# Side-chain replacements in a nanobody against a CPCC domain protein

The target is a cysteine-rich CPCC domain-containing protein from Actinomycetes.

Target sequence: MSDVILRYPCVCCGHLTMNDGPGSYQICPVCFWQDDDVQLRWPDYSGGTNRPSLTEAQQNFQDYGACDEQSVEHVRRPEDDEPLDPSWRPVDSDRDRFEPKAVQLAAWPDDRTVLYWWRYRNTGFWRPAQ

Starting nanobody, numbered sequentially rather than by an antibody scheme: QVQLQESGGGLVQPGGSLRLSCAASGFTISEAITSWVRQAPGEGREWVSTIYPGGGNTYYADSVEGRFTIARDNVKNTLYLLMDSLKSDDTAVYYCARFVVDRRRGSATYWGQGTQVTVSS

Here is the predicted structure of the unmutated complex.
Amino acid sequence: MSDVILRYPCVCCGHLTMNDGPGSYQICPVCFWQDDDVQLRWPDYSGGTNRPSLTEAQQNFQDYGACDEQSVEHVRRPEDDEPLDPSWRPVDSDRDRFEPKAVQLAAWPDDRTVLYWWRYRNTGFWRPAQ
Amino acid sequence: QVQLQESGGGLVQPGGSLRLSCAASGFTISEAITSWVRQAPGEGREWVSTIYPGGGNTYYADSVEGRFTIARDNVKNTLYLLMDSLKSDDTAVYYCARFVVDRRRGSATYWGQGTQVTVSS
């Protein structure tokens, strides 16, 4: 990535609110998701720093605007420099495949952005077998 | 300047106990969101536990619940992780971390340098 990339997408809400790549543990100010890359790698895992799993948090954000109910009073609207990443989409269980919950079948990648499921091309970590 | 310094790691047998400390300076620990996070070689960073400001609500990863206790001493401005019933899977470098959410700008994360815990027979 070049030095012109200023922000990374929040995996819960899709807005470019993160200053570092996955695993930073930064808290998204828009949806309050904390960037726990274990919960990115295993989107159904609820044992991480966020009470819901990533898939649950995405649904919560769609339903009431925060990653969980506890966070509703802390969130805010995105700023002008925090647009939605136009390629981002929520996890889709019909399209996306992940490792079994908390089972590590492959080494952790050096570039953790390959864990972004919506970037499923041949360079994506999650390219389906079919 | 915000600083976090972990100590108390070491070599321990399975079933043993350790207490980790994280001395904080540059901020008041009772007013901060602070956590323990661990990382073994070749693994991702695994969240262990968080303590919240105010009343001090605590939360734990499933893998440590019932065995580990997060606590703070507001007088010493120090975060602790009390680890009981240690297993080989607990072998890792343990970091304390502070998380800041600025409603206008987003968040910042501060990490200590880590302390090694090795559980080996």

All structures and outcomes here are computed rather than measured, with each effect reflecting how a prediction model rates the interface.

## Arginine in place of Asp102, glycine in place of Ser107

These two replacements in the nanobody's CDR3 loop bring a large predicted loss. Asp102 has no consistent partner, while Ser107 rests against the target's Ile27 and hydrogen-bonds to its backbone. The new design has no reliable placement on the target. Either the charge reversal or glycine's flexibility could be responsible, and the starting sequence remains the baseline.

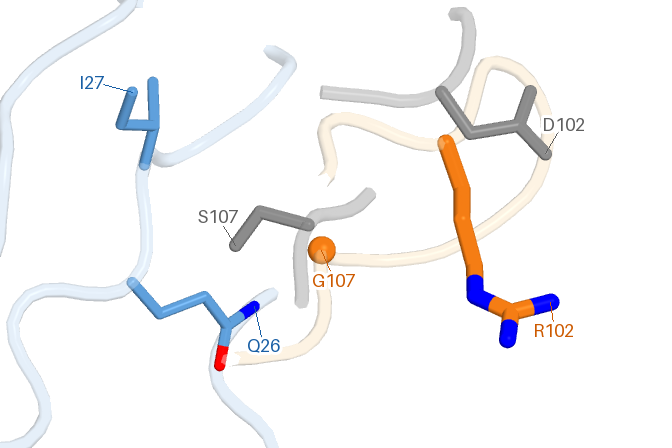
Gly107 and Arg102 with target Gln26 and Ile27, showing old side chains in gray, new ones in orange and target residues in blue. Dashes in these pictures mark polar contacts in a single prediction; a bond that most other predictions lack is treated as absent in the text.

## Tryptophan in place of Phe99, glutamine in place of Ser107

Computed binding goes down sharply with this CDR3 pair. In the baseline, Phe99 lies against the target's Tyr25 and Gln34, and Ser107 against its Ile27. Both replacements add bulk, so crowding is plausible, but the modelled complex is too uncertain to show it.

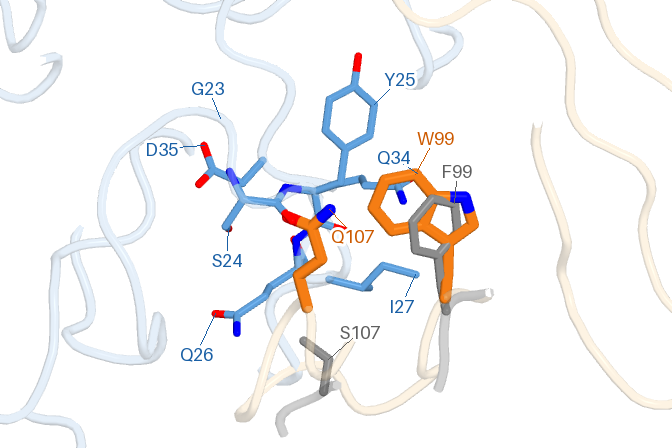
Trp99 and Gln107 laid onto the baseline pose, near target Tyr25, Gln26, Ile27 and Gln34.

## Histidine in place of Phe99, arginine in place of Ala108

Together, these CDR3 replacements give a predicted gain. Where phenylalanine could only pack, His99 hydrogen-bonds to the target's Gln34 and Tyr25 backbone while leaning on its Ile27. Arg108 just grazes target Asn19 and Gln26, where alanine had no lasting contact. Nearby, the binder's Val101 picks up target Pro29, and its Thr109 bonds to the backbone of target Tyr25 and Gln26.

A compact ring that satisfies polar groups looks the likelier contributor, though this design cannot separate the two. Both replacements enter the baseline.

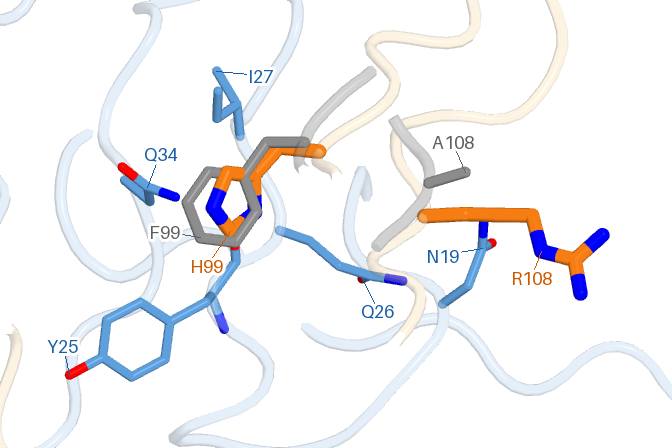
His99 and Arg108 with target Asn19, Tyr25, Gln26, Ile27 and Gln34.

## Arginine in place of Ser107

The result is a large predicted loss. Ser107 now fits against the target's Gln26 and Ile27, bonding to the Ile27 backbone and using its own backbone to bond to Asn19 and Gln26. With arginine, no dependable binding arrangement emerges. A long, charged side chain is probably hard to accommodate where the chains approach so closely.

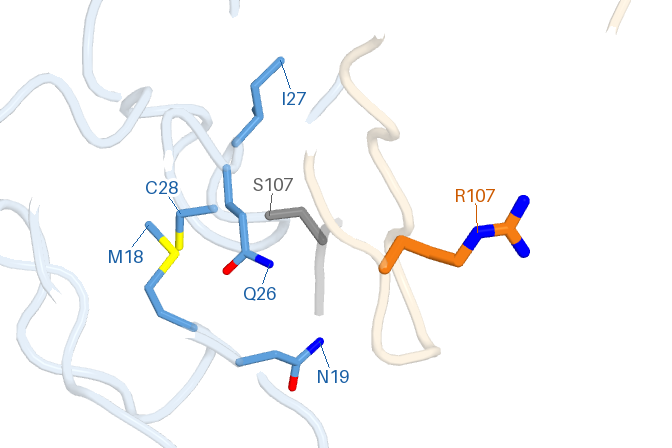
Arg107 superimposed on the baseline pose, beside target Met18, Asn19, Gln26, Ile27 and Cys28.

## Histidine in place of Thr50, glutamine in place of Ser107

Computed binding goes down when these CDR2 and CDR3 replacements are combined. His50 packs and hydrogen-bonds with target Thr49, which the original threonine only brushes. Gln107 keeps the backbone bond to target Asn19 and reaches Pro29, but gives up Gln26 and Ile27.

Elsewhere, the binder's Gly42 loses its backbone bond to target Gln104, and target Tyr25 loses both a bond from the binder's Arg45 and packing from Thr109. These scattered losses may outweigh the new contacts, and neither replacement is kept.

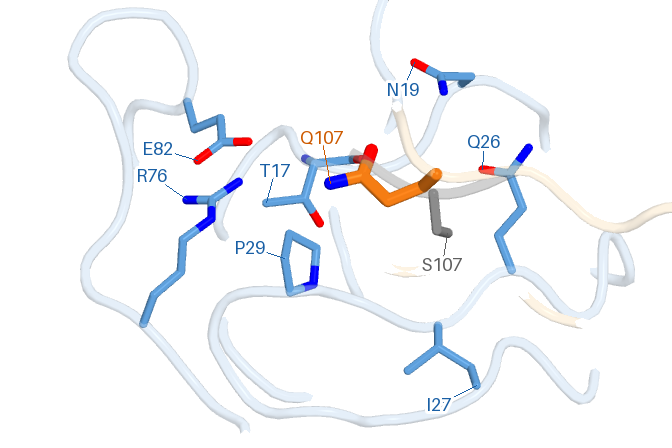
Gln107 among target residues including Asn19, Gln26, Ile27 and Pro29.

## Glutamine in place of His99

This replacement sends computed binding far down. Glutamine can donate and accept hydrogen bonds, as histidine can, but the complex is too uncertain to say whether the bonds to target Tyr25 and Gln34 survive. A flexible amide may be a poor substitute for a flat ring against the target's Ile27.

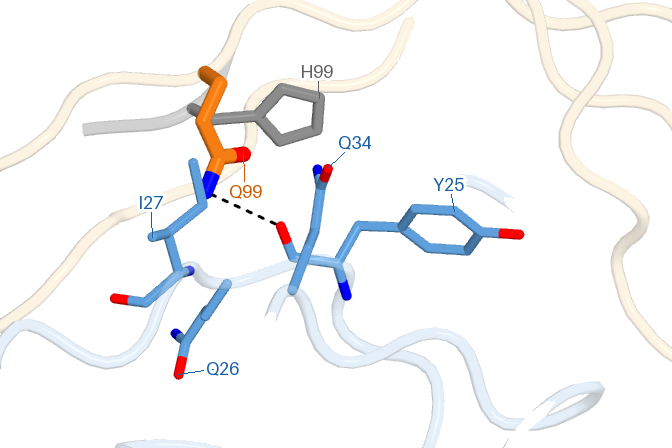
Gln99 with target Tyr25, Gln26, Ile27 and Gln34.

## Leucine in place of Ile33, valine in place of Tyr59

A large predicted loss follows these changes in CDR1 and CDR2. In the baseline, Ile33 only skims the target's Ile27 and Phe32, and Tyr59 has no persistent contact, yet the new design cannot be placed with confidence. Such sparse contacts do not explain the loss or reveal which replacement causes it.

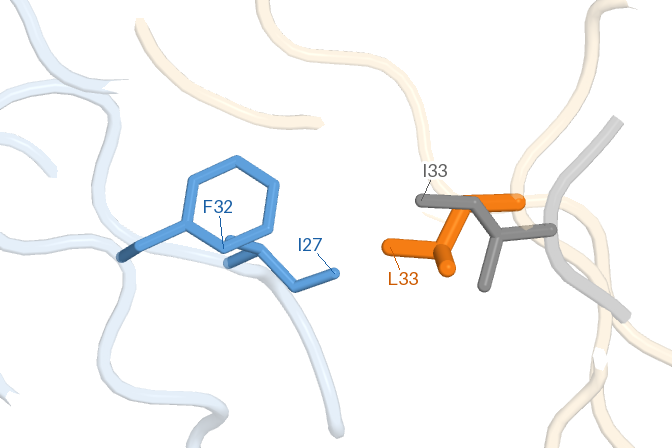
Leu33 beside target Ile27 and Phe32.

## Asparagine in place of His99

Computed binding drops steeply. Asn99 reproduces histidine's contacts, bonding to the target's Tyr25 backbone and Gln34 and touching its Ile27, so the contacts alone offer no explanation. Since both amides fare badly, the ring's shape or rigidity probably matters alongside its hydrogen bonds. His99 stays.

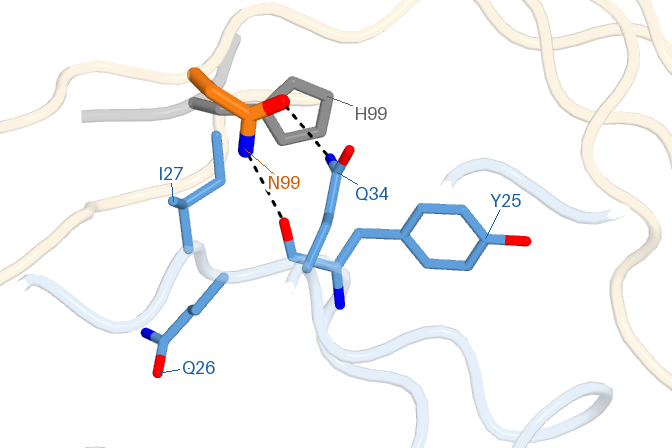
Asn99 with target Tyr25, Gln26, Ile27 and Gln34.

## Phenylalanine in place of Arg108

This design shows a predicted loss. Arginine makes only glancing contact with target Asn19 and Gln26, whereas Phe108 settles against Asn19. Meanwhile, the backbone bond between framework Arg45 and target Tyr25 disappears. A hydrophobic ring may gain little beside these polar amides.

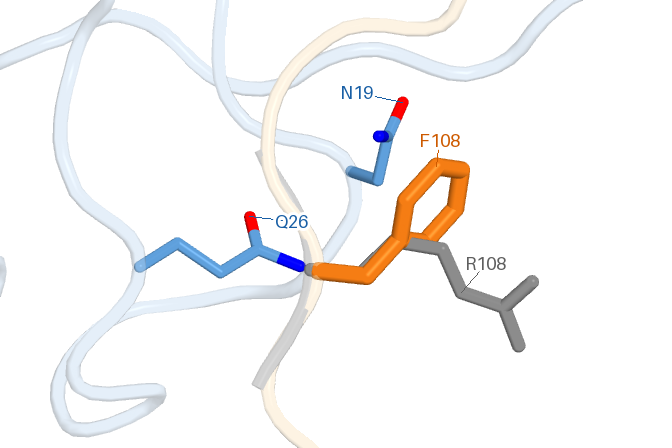
Phe108 near target Asn19 and Gln26.

## Tryptophan in place of Val101

Enlarging this CDR3 residue produces a large predicted loss. Valine sits on a hydrophobic patch formed by the target's Ile27, Pro29 and Phe32. Tryptophan covers the same patch and extends to His74, and the binder's Tyr59 meets target Arg51. However, binder Gly42 loses its bond to target Gln104, and binder Thr109 its packing with target Tyr25. The indole may shift the whole nanobody out of its earlier fit.

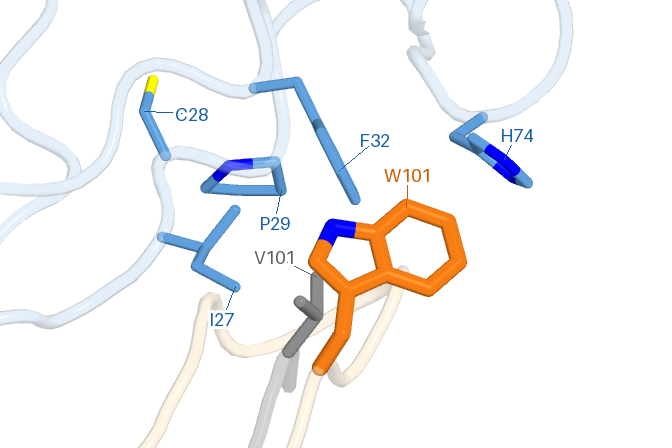
Trp101 with target Ile27, Cys28, Pro29, Phe32 and His74.

## Tyrosine in place of Arg108

Computed binding goes down. Like arginine, tyrosine hardly reaches target Asn19 and Gln26, and the differences appear in the framework. There, Gly42 loses its bond to target Gln104, while Arg45 presses on target Gly23 and comes close to the similarly charged target Arg112. Both aromatics fall short at position 108, suggesting that arginine's charge or flexibility helps indirectly, and Arg108 remains.

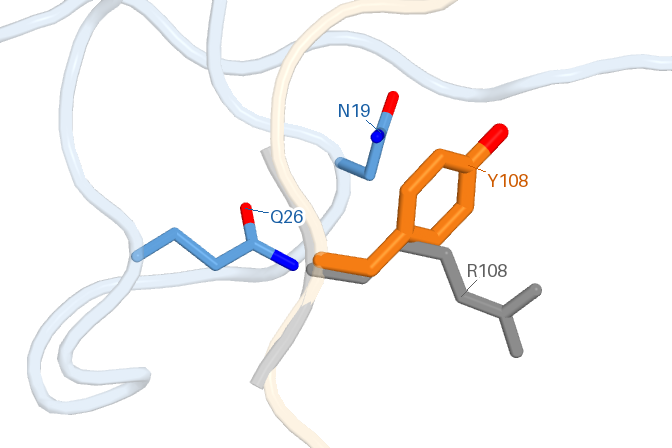
Tyr108 near target Asn19 and Gln26.

## Tyrosine in place of Thr109

The predicted loss from this CDR3 replacement is large. Thr109 lies against target Tyr25 and hydrogen-bonds to the backbone of both Tyr25 and Gln26. With tyrosine, the model finds no convincing complex. Its hydroxyl sits much farther from the main chain, probably too far out to make the same bonds.

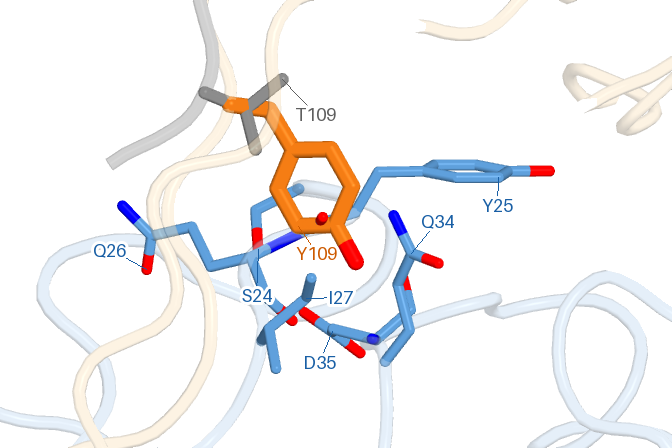
Tyr109 overlaid on the baseline pose, near target Ser24, Tyr25, Gln26 and Gln34.

## Arginine in place of Val101

Here computed binding falls a long way. Arg101 retains contact with target Phe32 and adds a hydrogen bond to the backbone of target His74, but leaves Ile27 and Pro29. Taken with the tryptophan design, this suggests that the patch prefers a compact hydrophobic residue, so valine stays.

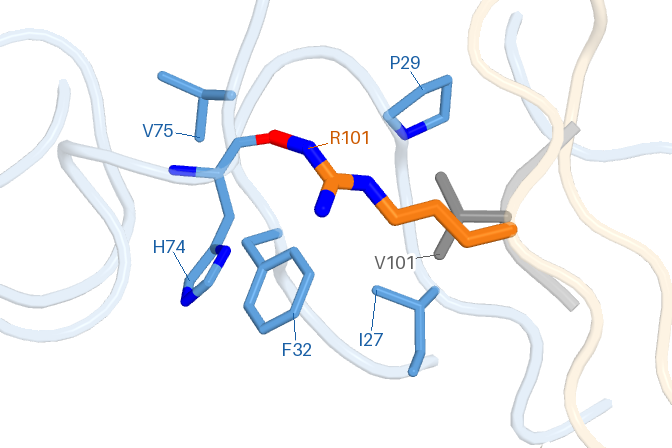
Arg101 with target Ile27, Pro29, Phe32, His74 and Val75.

## Methionine in place of Ile33

This CDR1 replacement yields a predicted gain. Isoleucine's marginal contacts with target Ile27 and Phe32 give way to firmer packing against Ile27. Methionine is longer and unbranched, which plausibly lets it close a small gap at the hydrophobic patch. Met33 joins the baseline.

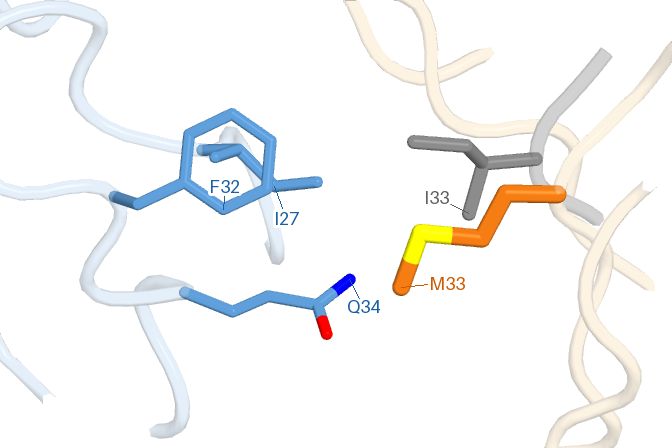
Met33 with target Ile27, Phe32 and Gln34.

## Proline in place of Ser107

Computed binding goes up, and the replacement is kept. Serine packs against target Ile27, bonds to its backbone and makes a main-chain bond to Asn19. Proline gives up the Ile27 bond but nestles among the target's Thr17, Met18, Gln26, Ile27 and Pro29, with backbone bonds to Asn19 and Gln26.

The binder's Arg105 also gains a backbone bond to target Asn19, and its Thr109 bonds to the backbone of target Ser24. Proline's ring probably fills the available space while holding CDR3 in a suitable shape.

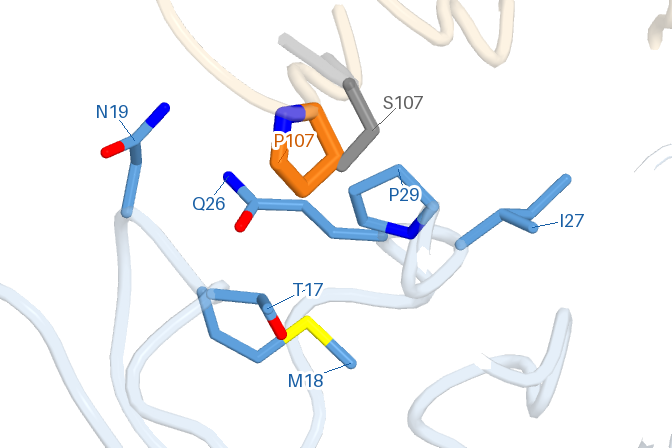
Pro107 among target Thr17, Met18, Asn19, Gln26, Ile27 and Pro29.

## The final design and what this target favors

The best design carries Met33, His99, Pro107 and Arg108. It shows a large predicted gain over the start, and its interface is modelled with confidence.

Final sequence: QVQLQESGGGLVQPGGSLRLSCAASGFTISEAMTSWVRQAPGEGREWVSTIYPGGGNTYYADSVEGRFTIARDNVKNTLYLLMDSLKSDDTAVYYCARHVVDRRRGPRTYWGQGTQVTVSS

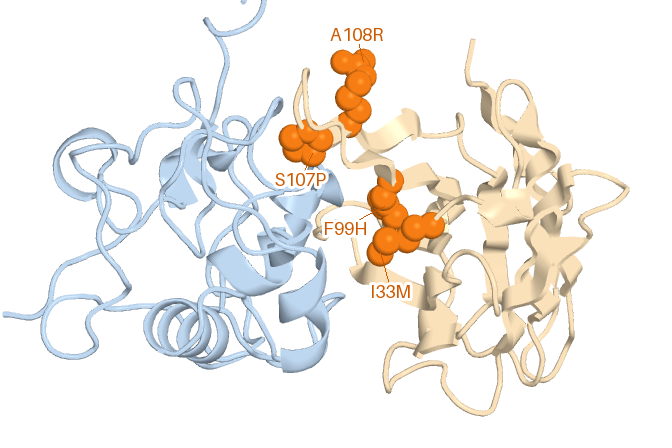
The whole final complex, with the target pale blue, the binder pale orange and the side chains that differ from the start as orange spheres.

The predictions favor a binder that closely follows the target strand from Tyr25 to Ile27. The nanobody's framework residues Val37, Trp47 and Trp111 pack around target Tyr25, while its Arg45, Trp47, His99 and Thr109 supply hydrogen bonds to that residue. Of the side chains tried, a small polar ring, histidine, does best at binder position 99, and the short hydroxyl-bearing threonine at 109.

Around the target's Ile27 and Pro29, the preference is for nonpolar side chains of modest bulk: flexible methionine at binder position 33, compact valine at 101 and rigid proline at 107. At 108, arginine is favored over aromatics despite making little direct contact.

The predictions argue against amides at 99, long or bulky side chains at 101 and 107, and tyrosine at 109. They also caution against judging a replacement by its new contacts alone, since several designs add one locally while losing others across the interface, and their computed binding goes down.